Q: The target is a conserved coiled coil protein from Pseudomonadota, and the binder is a nanobody. Both are numbered sequentially along the chain.
Target sequence: MDRNAYVDKLKAQIEEWNAEIDKMQAQAHKAQAEARIKYETQLKEMRDQRDQAEEKMREARQASENAWQDMSTSMTAAWDNISDGFRNAMKRFQ
Starting nanobody, the first template: QVQLQESGGGLVQAGGSLRLSCAASGSISSFSGMGWYRQAPGKQREFVAISFGDETYEAGSVKGRFTISRDNAKNTVYLQMNSLEPEDTAVYYCNVLSSGSDYWGQGTQVTVSA
Every structure and every verdict on binding here is computed, not measured. If we swap in the glycine 100 to glutamine and serine 101 to histidine mutant, does the binder hold onto the target any differently?

A: Yes, it is predicted to lose hold, by a large margin, so the template stays. Both residues are in CDR3. In the template, Gly100 hydrogen-bonds through its backbone to the target's Asp22, Arg47 and Arg50, while Ser101 only grazes Asp22. With both substitutions, the model no longer settles on a reliable docking. One likely reason is that glutamine puts a side chain where glycine has none.

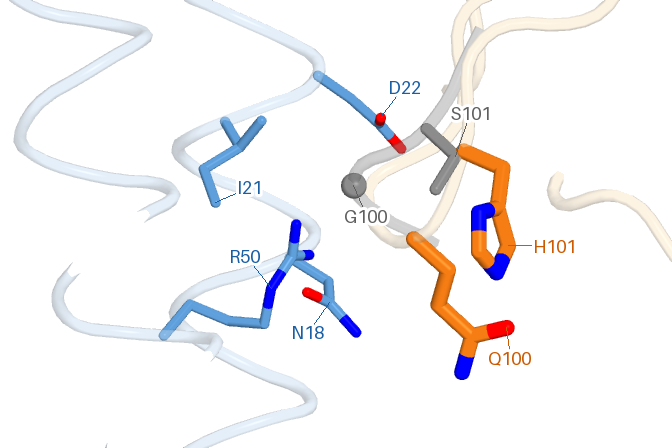
Glycine 100 to glutamine and serine 101 to histidine, laid onto the earlier pose near target Asn18, Ile21, Asp22 and Arg50; old side chains are gray, new ones orange, target residues blue. These views use one predicted model apiece and draw its polar contacts as dashes; a bond that most other predictions lack is treated as absent in the text.

Q: How does pairing leucine 97 to glycine with serine 99 to arginine change affinity for the target?

A: It probably leaves it about unchanged, and the template is kept. Leu97, in CDR3, packs against the target's Gln25, Ala26 and His29; Gly97 has only slight contact with Asp22 and Gln25. Ser99 hydrogen-bonds through its backbone to Asn18 and Asp22; Arg99 packs against Asn18, and its backbone bonds to Asp22 and Arg50. The whole pose shifts, and the binder's Phe31 gains packing on Ala19 and Lys23. Those new contacts may offset the lost leucine packing.

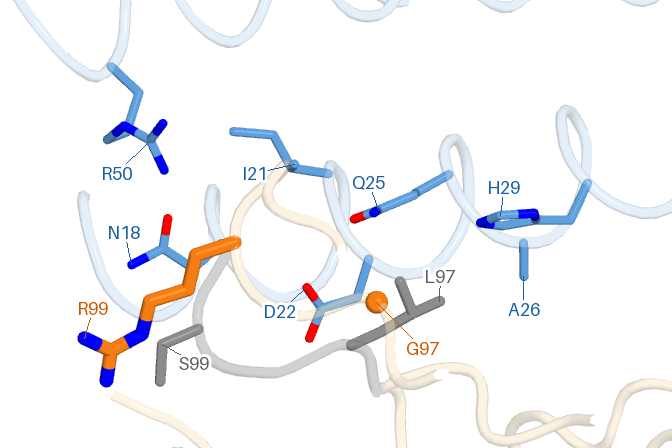
Serine 99 to arginine and leucine 97 to glycine, with target Asn18, Asp22, Gln25, Ala26, His29 and Arg50 among the residues drawn.

Q: Evaluate a triple mutant: serine 32 to valine, phenylalanine 52 to tyrosine, leucine 97 to alanine. Better binder, worse binder, or equivalent?

A: Worse binder, by a wide margin in the prediction; the template stands. Ser32, in CDR1, hydrogen-bonds to the target's Asp22 and packs on it. Phe52, in CDR2, packs on Asp22, Lys23 and Ala26, and Leu97 covers Gln25, Ala26 and His29. The mutant has no dependable predicted docking. Valine cannot replace serine's hydrogen bond, which may contribute, but three substitutions came together and none can be singled out.

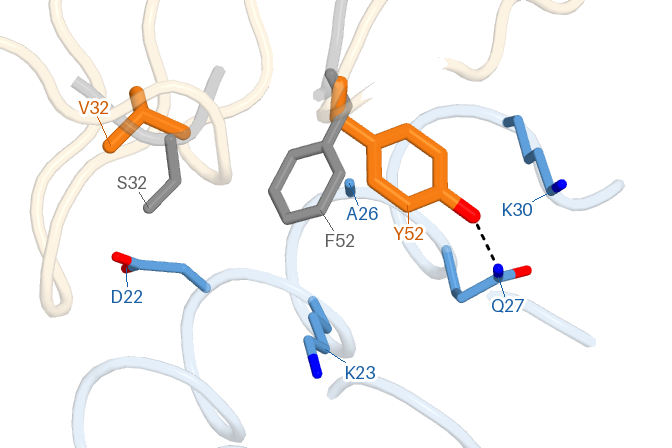
Phenylalanine 52 to tyrosine and serine 32 to valine, near target Asp22, Lys23, Ala26, Gln27 and Lys30.

Q: What's the verdict on serine 32 to aspartate with leucine 97 to phenylalanine?

A: Unfavourable, with much weaker predicted binding, so the template is unchanged. Ser32 bonds to the target's Asp22, and Leu97 packs on Gln25, Ala26 and His29. Neither set of contacts can be relied on in the mutant, whose placement on the target is uncertain. Asp32 would bring a negative charge towards the negative Asp22, a plausible source of trouble, though the larger Phe97 could matter too.

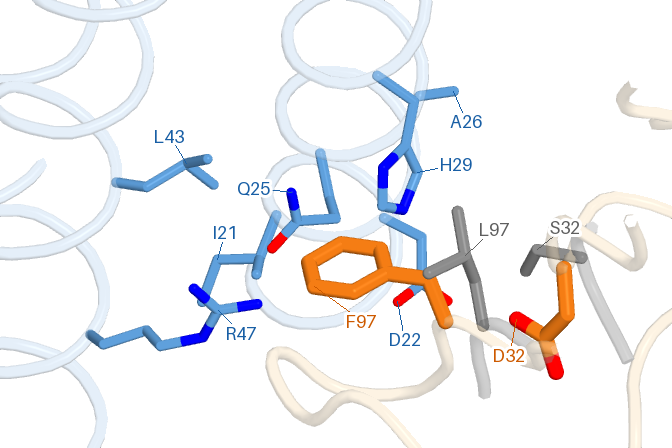
Leucine 97 to phenylalanine and serine 32 to aspartate, laid onto the earlier pose, with target Asp22, Gln25, Ala26, His29 and Arg47 among the residues drawn.

Q: Is the combination of serine 32 to arginine, tyrosine 57 to phenylalanine and leucine 97 to tyrosine an upgrade?

A: No, a large predicted downgrade, and the template remains. Besides the Ser32 and Leu97 contacts, this mutant alters Tyr57 in CDR2, which hydrogen-bonds to the target's Lys30 and packs on it. The predicted complex loses its definition. Phe57 lacks the hydroxyl group needed for tyrosine's hydrogen bond, which may be part of the cost. Arg32 has a charge opposite to Asp22's, yet that does not rescue the combination.

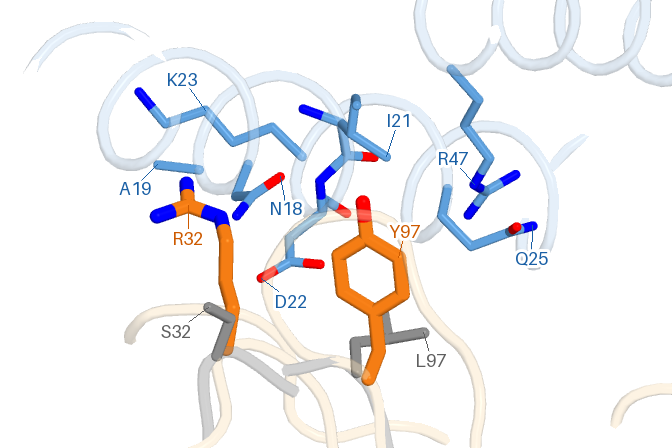
Leucine 97 to tyrosine and serine 32 to arginine, laid onto the earlier pose, with target Asn18, Asp22, Lys23, Gln25 and Arg47 among the residues drawn.

Q: If we swap in tyrosine 57 to phenylalanine, glycine 100 to lysine and aspartate 102 to asparagine, does the binder hold on any differently?

A: Yes, it is predicted to hold on far less well; the template carries on. Tyr57 contacts the target's Lys30, Gly100 makes backbone hydrogen bonds to Asp22, Arg47 and Arg50, and Asp102, in CDR3, just brushes Gln25. The mutant's docking cannot be placed with confidence. Lys100 adds a positive charge near Arg47 and Arg50, so repulsion may contribute, but the effects are not separated.

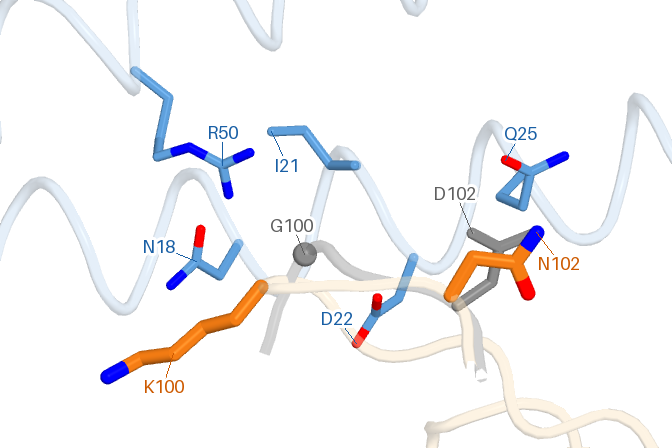
Glycine 100 to lysine and aspartate 102 to asparagine, laid onto the earlier pose near target Asn18, Ile21, Asp22, Gln25 and Arg50.

Q: How do serine 32 to aspartate, phenylalanine 52 to isoleucine and serine 99 to aspartate together change affinity?

A: They probably lower it a great deal, so the template is retained. Ser32 and the backbone of Ser99 both hydrogen-bond to the target's Asp22, while Phe52 packs on Asp22, Lys23 and Ala26. No trustworthy arrangement emerges for the mutant. Two new aspartates close to Asp22 would crowd negative charges together, a likely handicap, and Ile52 also gives up an aromatic ring.

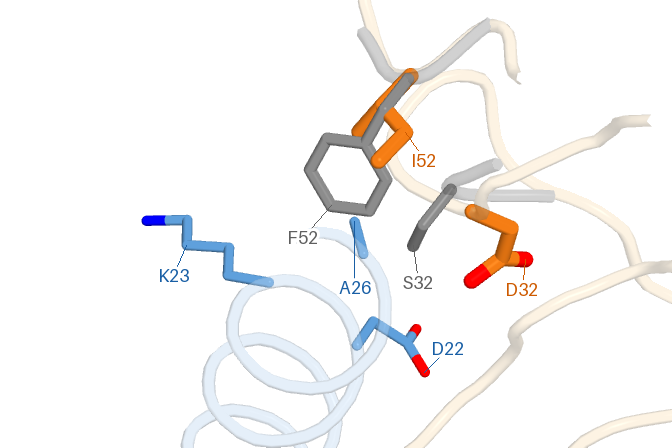
Phenylalanine 52 to isoleucine and serine 32 to aspartate, laid onto the earlier pose near target Asp22, Lys23 and Ala26.

Q: Evaluate leucine 97 to isoleucine, serine 99 to tyrosine and glycine 100 to serine: better binder, worse binder, or equivalent?

A: Worse binder, again by a large predicted margin, and the template is not replaced. All three neighbours lie in CDR3: Leu97 packs on the target's Gln25, Ala26 and His29, while Ser99 and Gly100 contribute backbone hydrogen bonds, both reaching Asp22. Their interactions are no longer confidently modelled. Isoleucine is as greasy as leucine, so loss of hydrophobicity at 97 is an unlikely explanation; the contacts do not show which substitution does the harm.

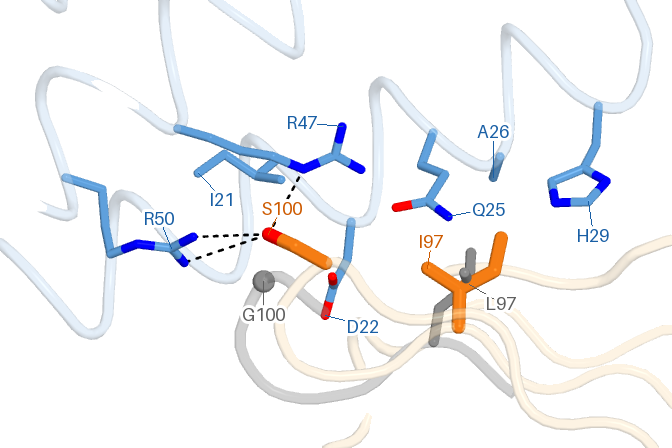
Glycine 100 to serine and leucine 97 to isoleucine, with target Asp22, Gln25, Ala26, His29, Arg47 and Arg50 among the residues drawn.

Q: What's the verdict on serine 32 to aspartate with glycine 100 to serine?

A: Unfavourable, with far weaker binding predicted; the template stays put. Ser32 bonds to and packs on the target's Asp22, and Gly100's backbone bonds to Asp22, Arg47 and Arg50. The mutant gives no firm answer about how it would dock. The likeliest inference is charge repulsion between Asp32 and Asp22, although the added side chain at 100, small as it is, cannot be cleared.

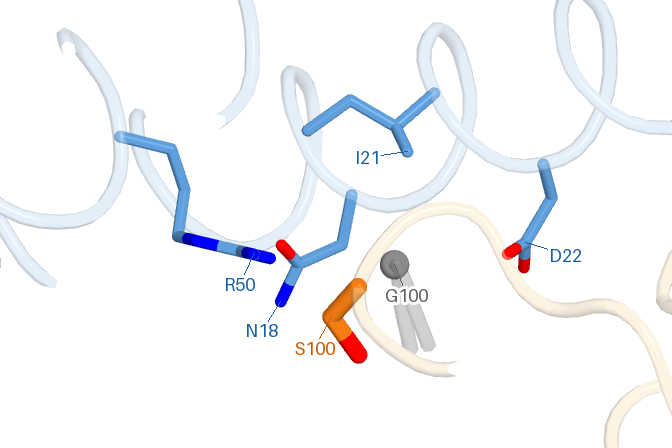
Glycine 100 to serine, laid onto the earlier pose near target Asn18, Ile21, Asp22 and Arg50.

Q: Is serine 98 to glycine plus glycine 100 to asparagine an upgrade?

A: No, a severe downgrade by prediction, so the template is kept. Ser98, in CDR3, makes only marginal contact with the target's Asp22, whereas Gly100 supplies backbone bonds to Asp22, Arg47 and Arg50. The model loses confidence in the interface. Since Ser98 contributes little directly, the new side chain at 100 is the more plausible problem, but this pair does not prove it.

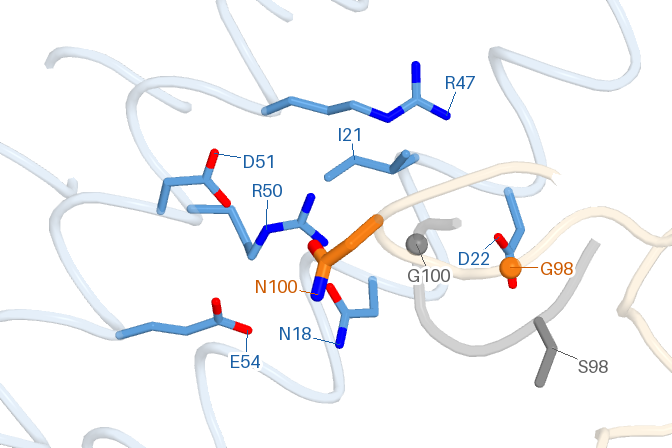
Glycine 100 to asparagine and serine 98 to glycine, laid onto the earlier pose, with target Asp22, Arg47, Arg50, Asp51 and Glu54 among the residues drawn.

Q: If we swap in leucine 97 to phenylalanine and serine 98 to glutamate, does the binder hold onto the target any differently?

A: Yes, it is expected to lose hold badly, and the template does not change. Leu97 packs on the target's Gln25, Ala26 and His29; Ser98 lies at the edge of contact with Asp22. The mutant's position on the helices becomes unreliable. Glu98 would place negative charge near Asp22, which may hurt, while Phe97's larger ring remains a possible second cause.

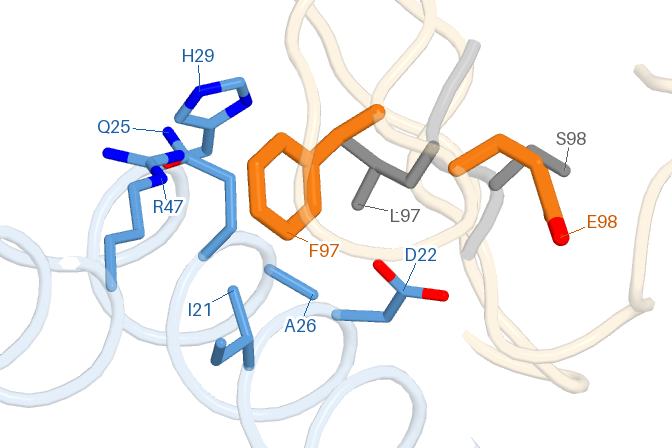
Leucine 97 to phenylalanine and serine 98 to glutamate, with target Asp22, Gln25, Ala26, His29 and Arg47 among the residues drawn.

Q: How do serine 101 to arginine and aspartate 102 to glutamate change affinity?

A: They probably raise it, and by a lot; this mutant becomes the template. Ser101 had only a glancing contact with the target's Asp22. Arg101 forms a salt bridge with Glu54, despite sitting near the like-charged Arg50. Asp102 had little contact with Gln25; Glu102 packs on it and hydrogen-bonds to His29. Opposite charges meeting at Glu54 plausibly help, as may glutamate's longer reach, but the two substitutions' shares are unknown.

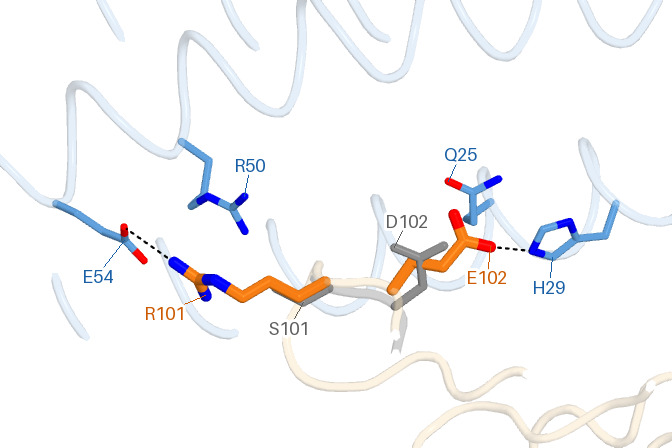
Aspartate 102 to glutamate and serine 101 to arginine, near target Gln25, His29, Arg50 and Glu54.

Q: On this new template, evaluate isoleucine 50 to glutamate, phenylalanine 52 to proline and leucine 97 to tyrosine: better, worse, or equivalent?

A: Worse binder, with a large predicted loss, so the template with Arg101 and Glu102 stays. In CDR2, Ile50 packs on the target's Ala26 and Lys30; Glu50 instead bonds to and packs on His29. Pro52 keeps only a trace of Phe52's contact, at Ala26. Tyr97 still packs on Asp22, Gln25 and Ala26, and adds His29. Meanwhile, Glu102 loses its contacts with Gln25 and His29, and Phe47 its packing on Lys30. The thinner hydrophobic packing from CDR2 probably matters.

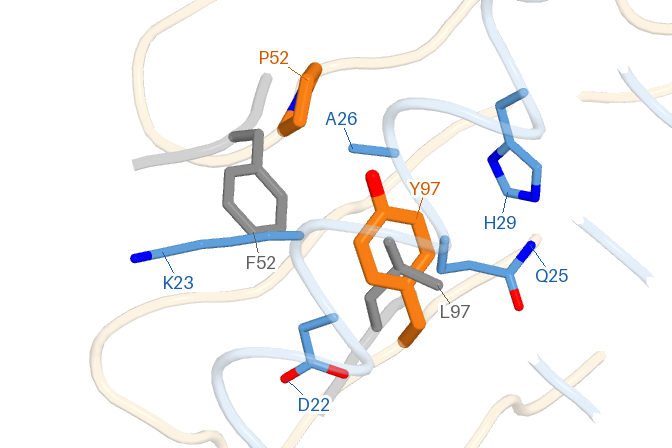
Leucine 97 to tyrosine and phenylalanine 52 to proline, near target Asp22, Lys23, Gln25, Ala26 and His29.

Q: What's the verdict on leucine 97 to asparagine with arginine 101 to isoleucine?

A: Unfavourable, with binding predicted to be much weaker; the template holds its place. Leu97 packs on the target's Asp22, Gln25 and Ala26, and Arg101 pairs with Glu54. The mutant yields no convincing docked structure. Uncharged Ile101 cannot form that salt bridge, a probable loss, and polar Asn97 is a poorer match for greasy packing.

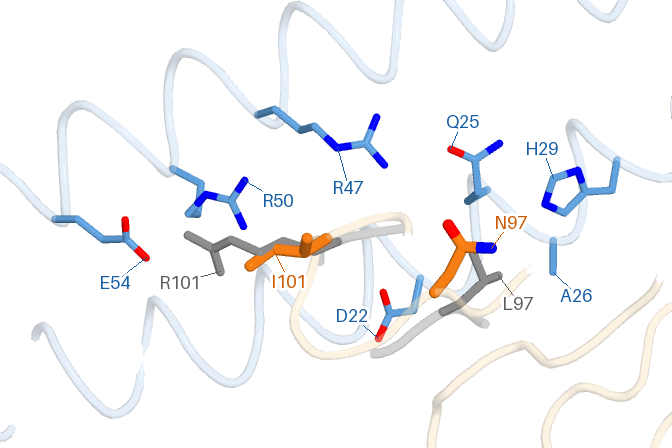
Leucine 97 to asparagine and arginine 101 to isoleucine, with target Asp22, Gln25, Ala26, His29, Arg50 and Glu54 among the residues drawn.

Q: Is phenylalanine 52 to tyrosine, tyrosine 57 to phenylalanine and glycine 100 to phenylalanine an upgrade?

A: No, a steep predicted downgrade, leaving the template in force. Phe52 packs on the target's Asp22, Lys23 and Ala26, Tyr57 packs on Lys30, and Gly100 makes its three backbone hydrogen bonds. None of this survives as a confident prediction. A bulky ring replacing glycine at 100 is a likely obstacle, though the other two substitutions are not exonerated.

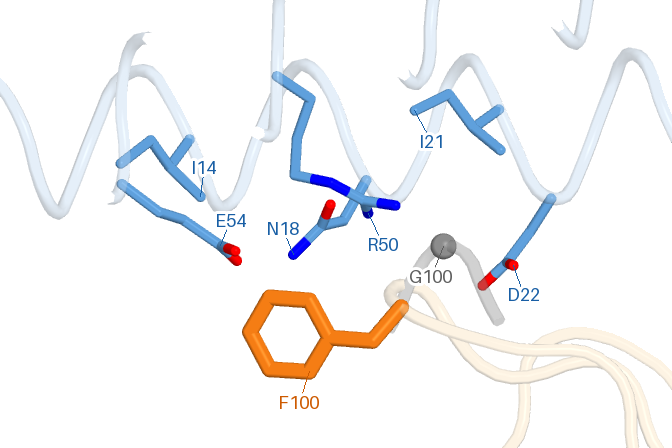
Glycine 100 to phenylalanine, laid onto the earlier pose, with target Asn18, Ile21, Asp22, Arg50 and Glu54 among the residues drawn.

Q: If we swap in methionine 34 to isoleucine, tyrosine 57 to asparagine and serine 99 to glutamine, does the binder hold on any differently?

A: Yes, it is predicted to hold on better, a plain gain, and all three substitutions join the template. Residue 34, in CDR1, has no steady target contact before or after. Asn57 still packs on the target's Lys30, and Gln99 keeps the backbone bonds to Asn18 and Asp22. Elsewhere, the binder's Tyr37 and Asn95 lose hydrogen bonds to His29. The contacts therefore do not explain the improvement.

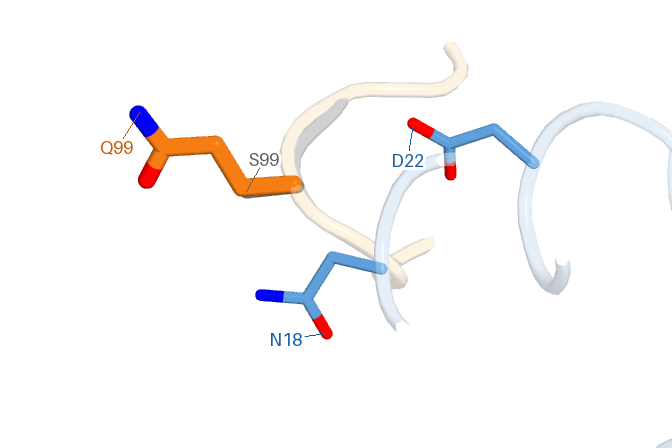
Serine 99 to glutamine, near target Asn18 and Asp22.

Q: How does combining leucine 97 to alanine with arginine 101 to glutamine change affinity?

A: It probably lowers it sharply, so the template is unchanged. Ala97 keeps packing on the target's Asp22 but loses Gln25 and Ala26. Gln101 has faint contact with Asp22 and Arg50, and the salt bridge to Glu54 is gone. Less greasy surface and a missing charge pair both fit the predicted loss, without revealing which counts more.

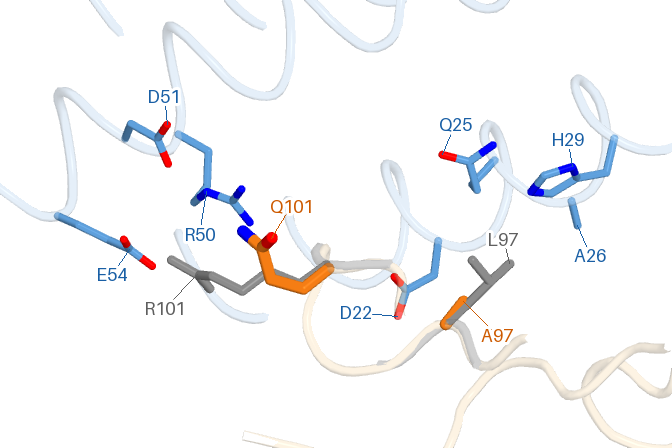
Leucine 97 to alanine and arginine 101 to glutamine, near target Asp22, Gln25, Ala26, His29, Arg50, Asp51 and Glu54.

Q: Which design ends up predicted best?

A: The template carrying Ile34, Asn57, Gln99, Arg101 and Glu102, predicted to bind far better than the start.
Final sequence: QVQLQESGGGLVQAGGSLRLSCAASGSISSFSGIGWYRQAPGKQREFVAISFGDETNEAGSVKGRFTISRDNAKNTVYLQMNSLEPEDTAVYYCNVLSQGREYWGQGTQVTVSA

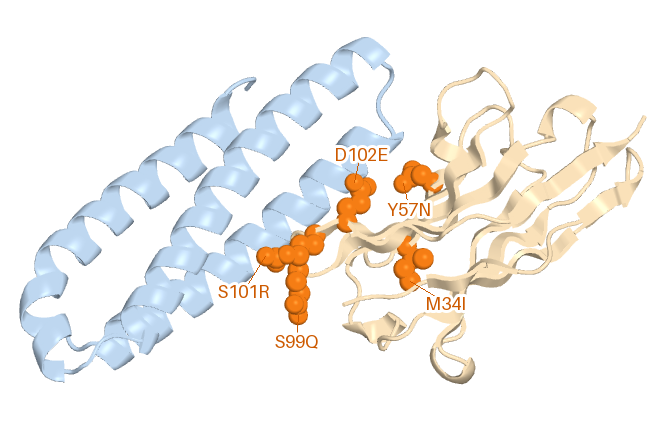
The whole final complex, target pale blue and binder pale orange, with side chains that differ from the start as orange spheres.

Q: What does this target want from a binder?

A: The predictions favor a greasy centre framed by polar and charged contacts. Phe52 and Ile50 pack around the target's Ala26, with Lys23 and Lys30 alongside; every mutant altering either one fares far worse, always with other changes present. Leu97 looks like the best choice at its position, though glycine was tolerated once, in a shifted pose with Arg99.

Near Asp22, keep Ser32 and avoid adding negative charge: every mutant with a new aspartate or glutamate at 32, 98 or 99 is predicted to be far worse. Valine and arginine at 32 also appear only in losing combinations. Keep Gly100, since glutamine, lysine, serine, asparagine and phenylalanine all accompany large predicted losses, though never alone. Position 99 is more forgiving, because its backbone makes the key bonds: glutamine belongs to a winning set and arginine to a neutral one.

At the edge, favor a positive side chain at 101 to meet Glu54, and glutamate at 102 to reach Gln25 and His29. At 57, asparagine sits in the best design, while phenylalanine appears only in losing mixtures. Since nearly every lesson comes from combined substitutions, each is a predicted preference, not a proven rule.